# Side-chain replacements in a helical minibinder against a Brucella NTF2 family protein

The site on this nuclear transport factor 2 family protein from Brucella poses a problem of mixed chemistry. An arginine lies among threonines and small hydrophobic residues on strands and loops, so a binder must accommodate charge and hydroxyl groups while covering nonpolar surface.

Target sequence: MNVETFLQADRLRHDAFIAGDTDVLNRLMADECLYIHTTGNIDRKDELINKIASRALIYHAIENSVDHAILYENNTAIIAGRLRMSLERTGIPAAVHIRYCCAWKHDTTGPQMISWQSTPLAAS

Starting binder, 66 residues: SLTKENFEKFMELMFEYMEKTKKNGGDANDFLEIFMDKLYSKEGKPYLPFFEMMDQEEIKEIYNKR

Here is the predicted structure of the unmutated complex.
Amino acid sequence: MNVETFLQADRLRHDAFIAGDTDVLNRLMADECLYIHTTGNIDRKDELINKIASRALIYHAIENSVDHAILYENNTAIIAGRLRMSLERTGIPAAVHIRYCCAWKHDTTGPQMISWQSTPLAAS
Amino acid sequence: SLTKENFEKFMELMFEYMEKTKKNGGDANDFLEIFMDKLYSKEGKPYLPFFEMMDQEEIKEIYNKR
């Protein structure tokens, strides 16, 4: 497979975050996924999806700029880029700007994100 | 700058966001995420160095005691 397969899956994941579509998120996130927030706090897959399902975490808009996409062994990818987001954490709105790095695997069930990590970028 | 007055303003901002987070039922990790969102904004940026000098586990203890 090619890197575009993973880039499309990542776009679908962002859309699912905005829609609160937990069925799509369950398919696109690996069971072993490590989701690392800017504070260093790690959510496991179920913890993150529960925050979205309960609306403790709400994404209103995501603007993604992909800077790097690297394919390994035709079944693994690393994607790095920048997000500008409008979101709510525990009902408190924020505008967030981050540098991210995430990793994807592809097996017989399709592409699945195995890690996400972000570093905050200062407001411009 | 790193002055006593600016540190006092930083502490006031931190407690404000602790109270906002508690009012909405958030935990200490929620507070840290919310407060960092503010500190990386234009308005919060001057106070970021004070936060970087603090131990996040001590901040969580303060949050949980309030």

All structures here are predicted, and the binding outcomes are computed from them rather than measured. The binder meets the site mainly through its second helix. Each mutant is built on the incumbent, the best design so far, and replacements always refer to the binder.

## 1. N29V+E33A+D37T

On helix 2, Asn29 rests against target Asn41, while Glu33 and Asp37 both form salt bridges with target Arg89. The mutant is predicted to bind far worse. No reliable pose emerges, plausibly because the arginine loses both acidic partners.

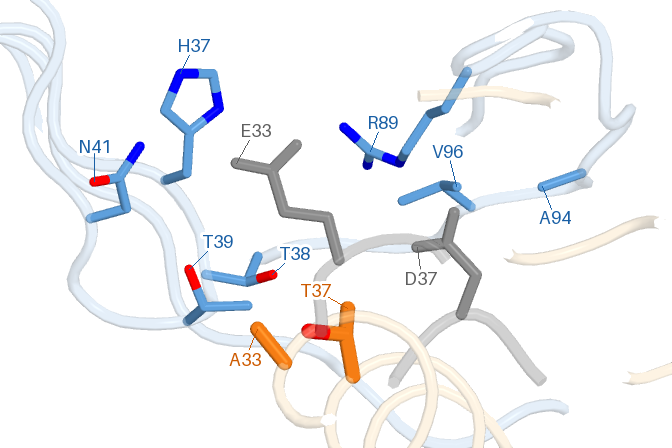
E33A and D37T superposed on the earlier pose near target Arg89, with old side chains gray, new ones orange and target residues blue. These views use one predicted model apiece and draw its polar contacts as dashes; the text counts only contacts that most of the models share.

## 2. K20S+S41T

Lys20 in helix 1 grazes target Ile92, and loop residue Ser41 grazes target Ala123. This mutant performs far worse than the incumbent in prediction. Its placement is uncertain, which such marginal contacts do not explain.

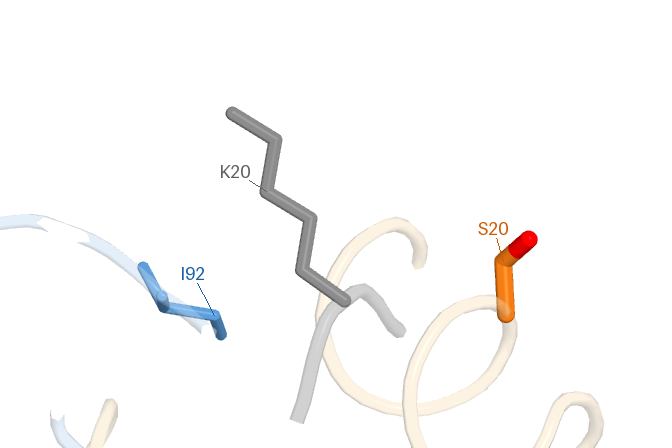
K20S superposed on the earlier pose beside target Ile92.

## 3. K20R+E33I+D37N+Q56K

Both acids pairing with target Arg89 change, along with Lys20 and Gln56, which brush target Ile92 and Thr39 respectively. Predicted affinity moves sharply downward. There is no dependable pose; removing two acids and adding a lysine probably disfavors approach to the arginine.

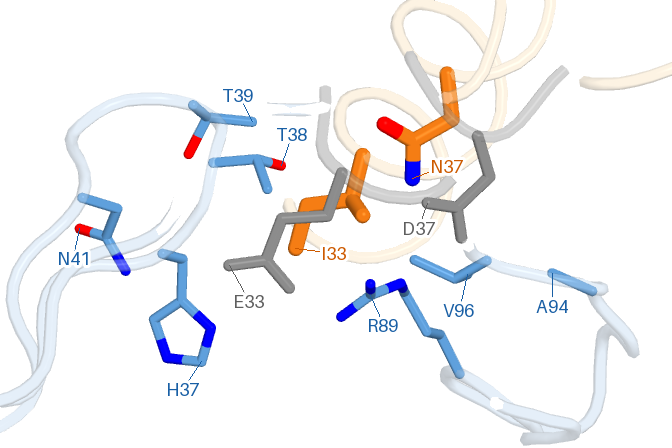
E33I and D37N superposed on the earlier pose near target Arg89.

## 4. K20I+N24S+L32E+D37F

Besides Lys20 and the bridging Asp37, this set replaces Asn24, hydrogen-bonded to the backbone of target Thr90, and Leu32, lying against target Thr39. In simulations of the complex, the mutant is predicted to bind far less favorably and finds no convincing pose. A charge at a nonpolar contact and a ring in place of a charge are both plausible liabilities.

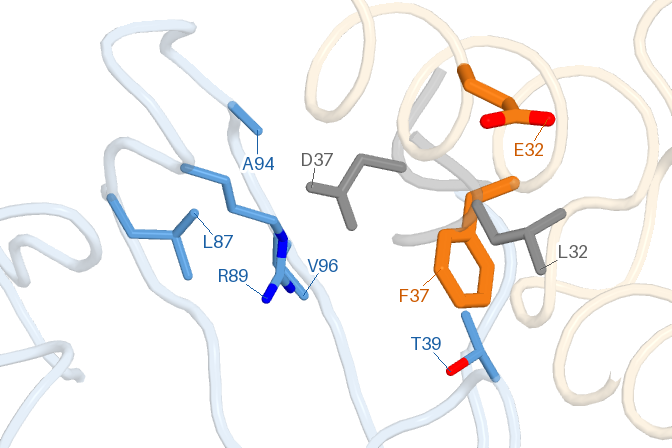
D37F and L32E superposed on the earlier pose near target Thr39 and Arg89.

## 5. G26N+E33R+I34H

Loop residue Gly26 skims target Thr90, Glu33 pairs with target Arg89, and Ile34 lies against that arginine and target Ile92. The mutant is predicted to bind much worse. Its pose is unresolved, although repulsion between Arg33 and the target arginine is a reasonable suspect.

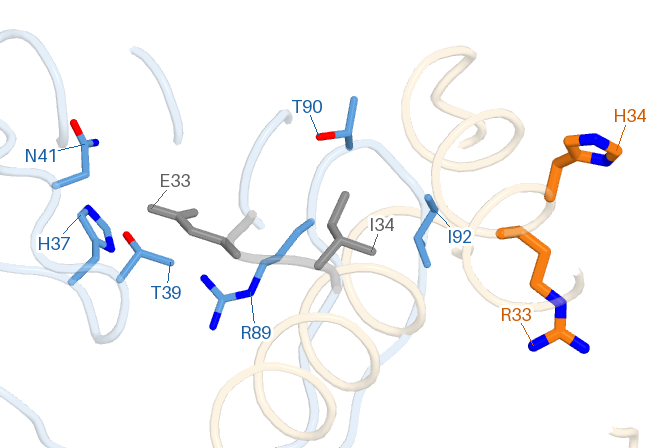
E33R and I34H superposed on the earlier pose near target Arg89 and Ile92.

## 6. T21I+E33N

Thr21 in helix 1 hardly reaches target Ile92, whereas Glu33 contacts target His37, Thr39 and Arg89. Modelled performance falls far below the incumbent's, with no trustworthy pose. Asparagine may be too short for these partners, though T21I could also contribute.

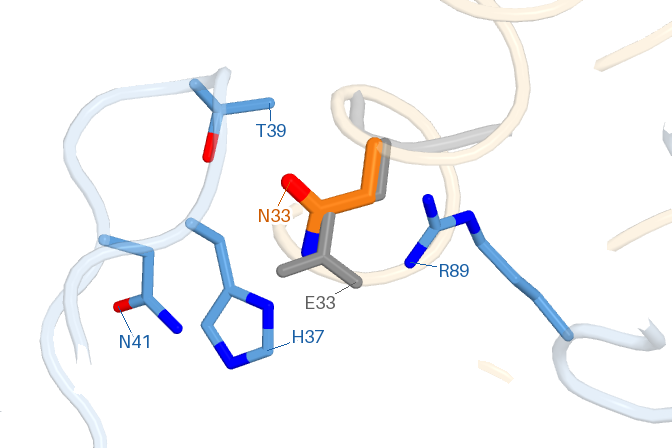
E33N superposed on the earlier pose near target His37, Thr39 and Arg89.

## 7. E58A+R66F

Neither Glu58 in helix 4 nor the terminal Arg66 makes steady contact with the target. Predicted affinity moves upward, and the mutant becomes the incumbent. Neither new side chain holds a contact either, so the interface offers no explanation.

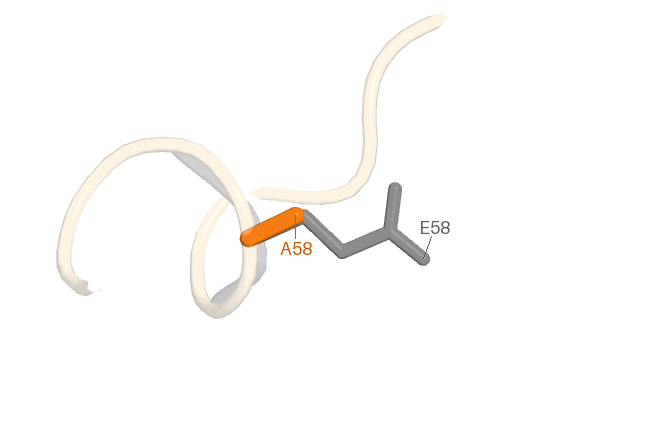
E58A, with no target residue near enough to draw.

## 8. K20L+E33Q+E52L

Lys20 grazes target Ile92, Glu33 bridges to target Arg89, and Glu52 in helix 3 has no steady partner. In simulations, the mutant is predicted to bind more favorably, and all three replacements are carried forward.

Leu20 now packs against Ile92, while Leu52 stays off the interface. Gln33 gives up the salt bridge but hydrogen-bonds to target Thr38 and still lies against target Thr39 and Arg89. Asp37 keeps its bridge, with less packing on the arginine. One acid may therefore suffice, leaving an amide of glutamate's length to serve the threonine, although no replacement is isolated.

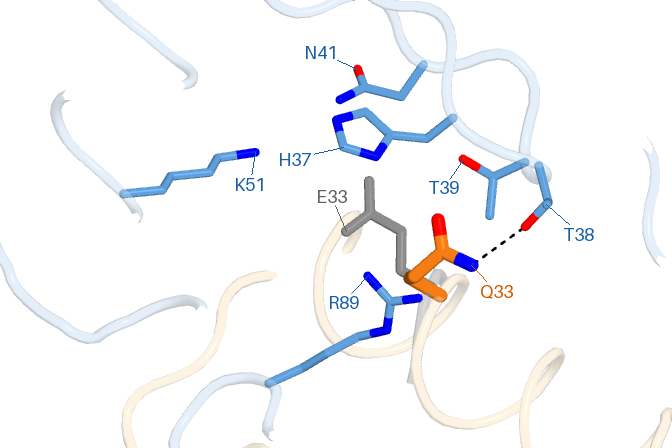
E33Q among target Thr38, Thr39 and Arg89.

## 9. N29D+Q33E+I34V+Y40L

Asn29 brushes target Asn41, Gln33 bonds to target Thr38, and Ile34 covers target Arg89 and Ile92. Tyr40 contacts target Pro120 and Ala122, with a backbone hydrogen bond to target Ala123. The mutant is predicted to bind far worse.

Asp29 packs on Asn41 and Val34 keeps both partners, but Leu40 retains only Pro120. Glu33 regains its salt bridge while losing Thr38 and approaching target Asp43. That repulsion and a looser hold on the target's tail may both cost.

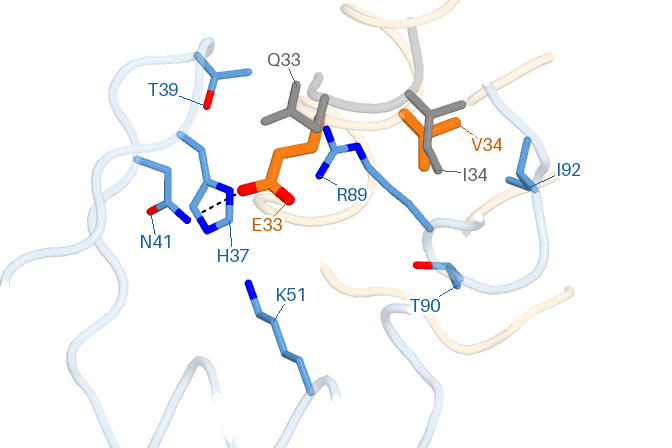
Q33E and I34V near target Asn41, Arg89 and Ile92.

## 10. L20K+Q33E+D37N

Leu20 covers target Ile92, Gln33 bonds to target Thr38, and Asp37 pairs with target Arg89 while touching target Ala94 and Val96. In prediction, the mutant performs far worse than the incumbent.

Glu33 hydrogen-bonds to target Thr38 and Thr39, but Lys20 and Asn37 only skim the target. Arg89 is left without a salt bridge, which suggests that the charge at position 37 matters.

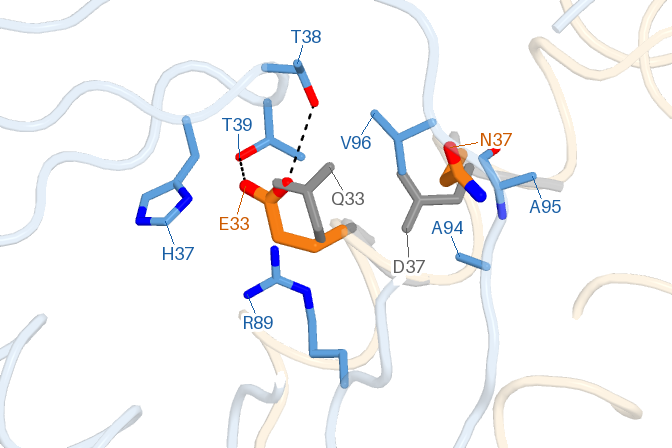
Q33E and D37N near target Thr38, Arg89 and Val96.

## 11. Q33M+Y40L+K42R

Gln33 bonds to target Thr38, Tyr40 lies along the target's tail, and loop residue Lys42 grazes target Ala123 and Ser124. Computed affinity drops steeply.

Met33 packs but cannot replace the hydrogen bond, Leu40 again keeps only target Pro120, and Arg42 remains marginal. Binder Lys45 also loses its bond to the Ala123 backbone. Packing alone seems a poor substitute for these interactions.

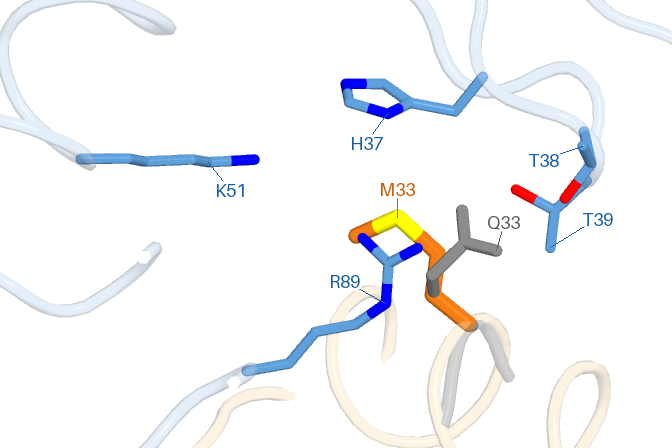
Q33M near target His37, Thr39 and Arg89.

## 12. K4E+G44A+Y47Q+D55P

These four residues, in helices 1 and 3 and in loops, have no steady target contact. In the simulated complex, the mutant is predicted to bind more favorably, and it becomes the incumbent.

The new residues also stay clear, while Leu20 loosens from target Ile92 and Lys45 loses its bond to target Ala123. Contacts do not explain the gain; alanine and proline might stiffen the binder's loops.

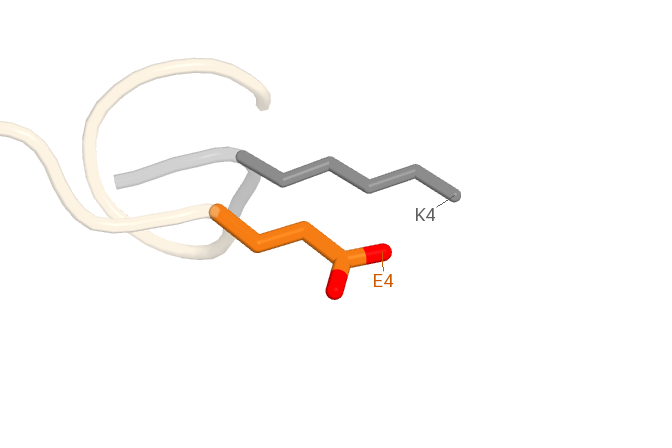
K4E, with no target residue near enough to draw.

## 13. L20R+I34Y+M36I+K42N

Leu20 and Lys42 are now marginal, whereas Ile34 lies against target Arg89 and Ile92, and Met36 against target Thr38 and Thr39. The mutant is predicted to bind far worse, and no credible pose results. A bulky ring at 34 or a branched side chain at 36 may disturb the seating of helix 2.

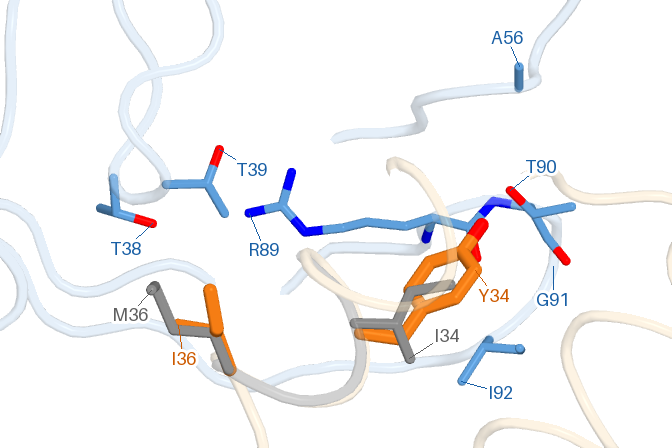
M36I and I34Y superposed on the earlier pose near target Thr39 and Ile92.

## 14. Q33E+Y40F

Gln33 bonds to target Thr38, and Tyr40 now packs only on target Pro120. Modelled performance is far below the incumbent's.

Phe40 keeps the proline contact, while Glu33 exchanges the Thr38 bond for a bridge to target Arg89. That exchange is the likelier cause, though the missing tyrosine hydroxyl cannot be excluded.

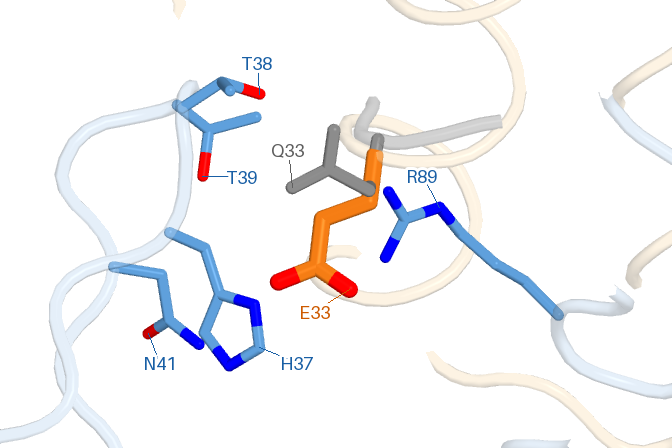
Q33E near target Thr38 and Arg89.

## 15. Q33E+Y40W

The same two residues change, Gln33 at target Thr38 and Tyr40 at target Pro120. Predicted affinity moves far downward.

Trp40 still touches only the proline, and Glu33 bonds to target His37 and Arg89. Peripheral contacts appear, but Leu32 leaves target Thr39 and Asp37 leaves target Val96, suggesting an unfavorable shift of helix 2.

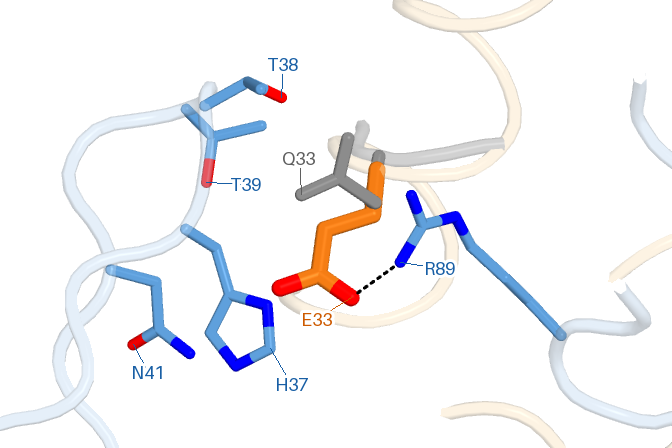
Q33E near target His37 and Arg89.

## 16. G26V+K42E

Both are loop residues, Gly26 skimming target Thr90 and Lys42 skimming target Ala123 and Ser124. In simulations, the mutant is predicted to bind less favorably than the incumbent.

Val26 packs on Thr90, Glu42 stays marginal, and binder Asp30 gains a bridge to target Lys51. However, Asn24 loses its hydrogen bond to the Thr90 backbone, perhaps because valine reshapes the adjoining loop.

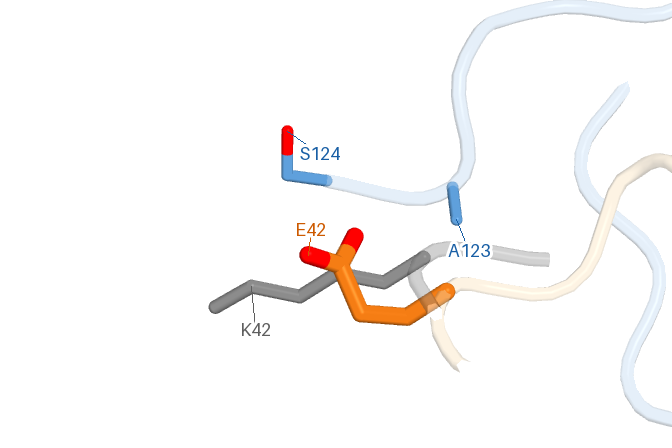
K42E beside target Ala123 and Ser124.

## 17. E4K+Q33E+M36F

Glu4 lies off the interface, Gln33 bonds to target Thr38, and Met36 covers target Thr38 and Thr39. The mutant is predicted to bind much worse.

Lys4 touches nothing steadily, Phe36 extends to target Pro120, and Glu33 bonds to Thr39 and target Arg89. Leu32 and Asp37 again lose target Thr39 and Val96 respectively, so the new contacts apparently come at the expense of the central fit.

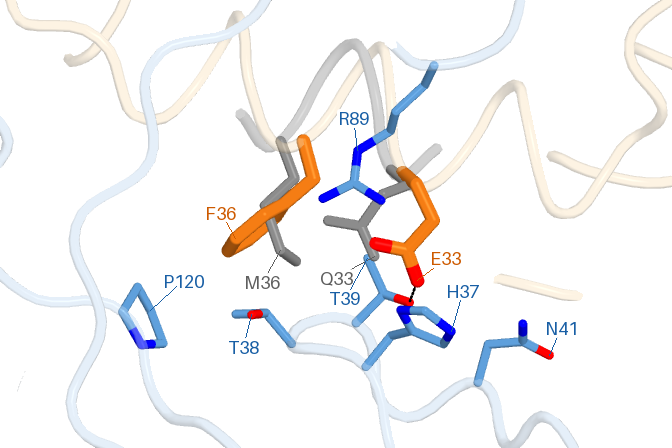
Q33E and M36F near target Thr39, Arg89 and Pro120.

## 18. F15Y+Q33E+M36S

Phe15 in helix 1 has no steady target contact, while Gln33 and Met36 engage target Thr38 and Thr39. The mutant performs far worse than the incumbent in prediction.

Tyr15 remains uninvolved, Ser36 scarcely reaches the threonines, and Glu33 leaves them, bonding to target Asn41 and Arg89. Uncovering the threonine pair probably accounts for the decline.

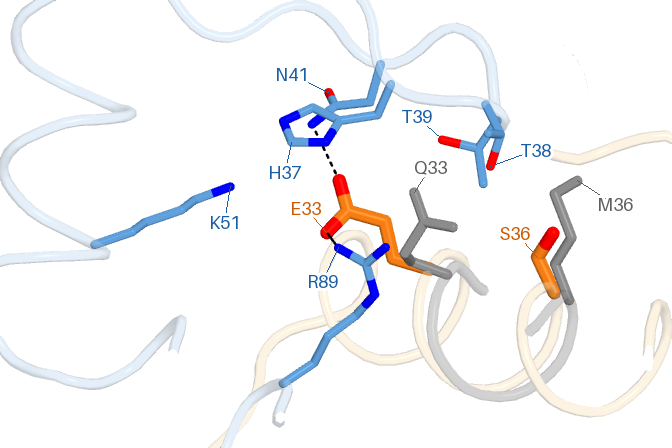
Q33E and M36S near target Thr38, Thr39 and Asn41.

## 19. Q33N+I34L+M36K

Together, Gln33, Ile34 and Met36 cover target Thr38, Thr39, Arg89 and Ile92. Computed affinity falls sharply, and the pose is undetermined. The shorter amide may miss Thr38, and lysine brings charge to a contact that methionine makes by packing.

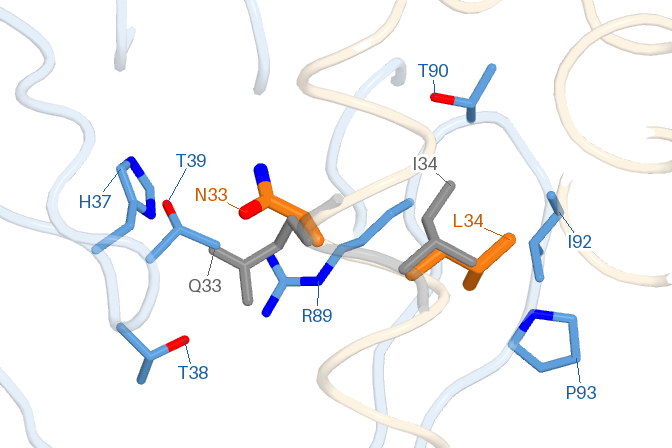
Q33N and I34L superposed on the earlier pose near target Thr38, Arg89 and Ile92.

## What the predictions favor

The best design is mutant 12, which carries K4E+K20L+E33Q+G44A+Y47Q+E52L+D55P+E58A+R66F. It is predicted to bind far better than the starting binder, with a confidently modelled interface.

Final sequence: SLTEENFEKFMELMFEYMELTKKNGGDANDFLQIFMDKLYSKEAKPQLPFFLMMPQEAIKEIYNKF

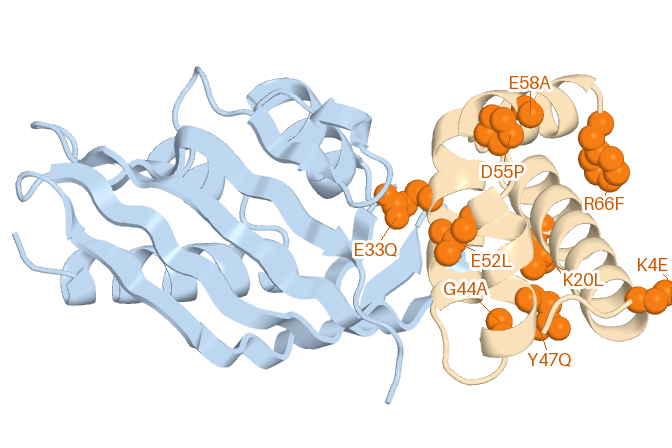
The final complex, target pale blue and binder pale orange, with side chains that differ from the start as orange spheres.

Replacements away from the interface accompany every predicted gain, but helix 2 carries the contacts. The predictions favor an acid at binder position 37 to pair with target Arg89, and glutamine at 33 to bond with target Thr38. Around them they favor aliphatic side chains: Leu32 and Met36 over the target threonines, and Ile34 against target Arg89 and Ile92. At the edges, Tyr40 covers target Pro120 and Asn24 bonds to the backbone of target Thr90.

They disfavor neutralizing Asp37, shortening Gln33 or returning it to glutamate, and placing charge or rings at the aliphatic contacts. Because every mutant combines replacements, these preferences remain inferences. Additional contacts do not in themselves raise predicted affinity, particularly when the bonds to target Thr38 or Thr90 are lost in exchange.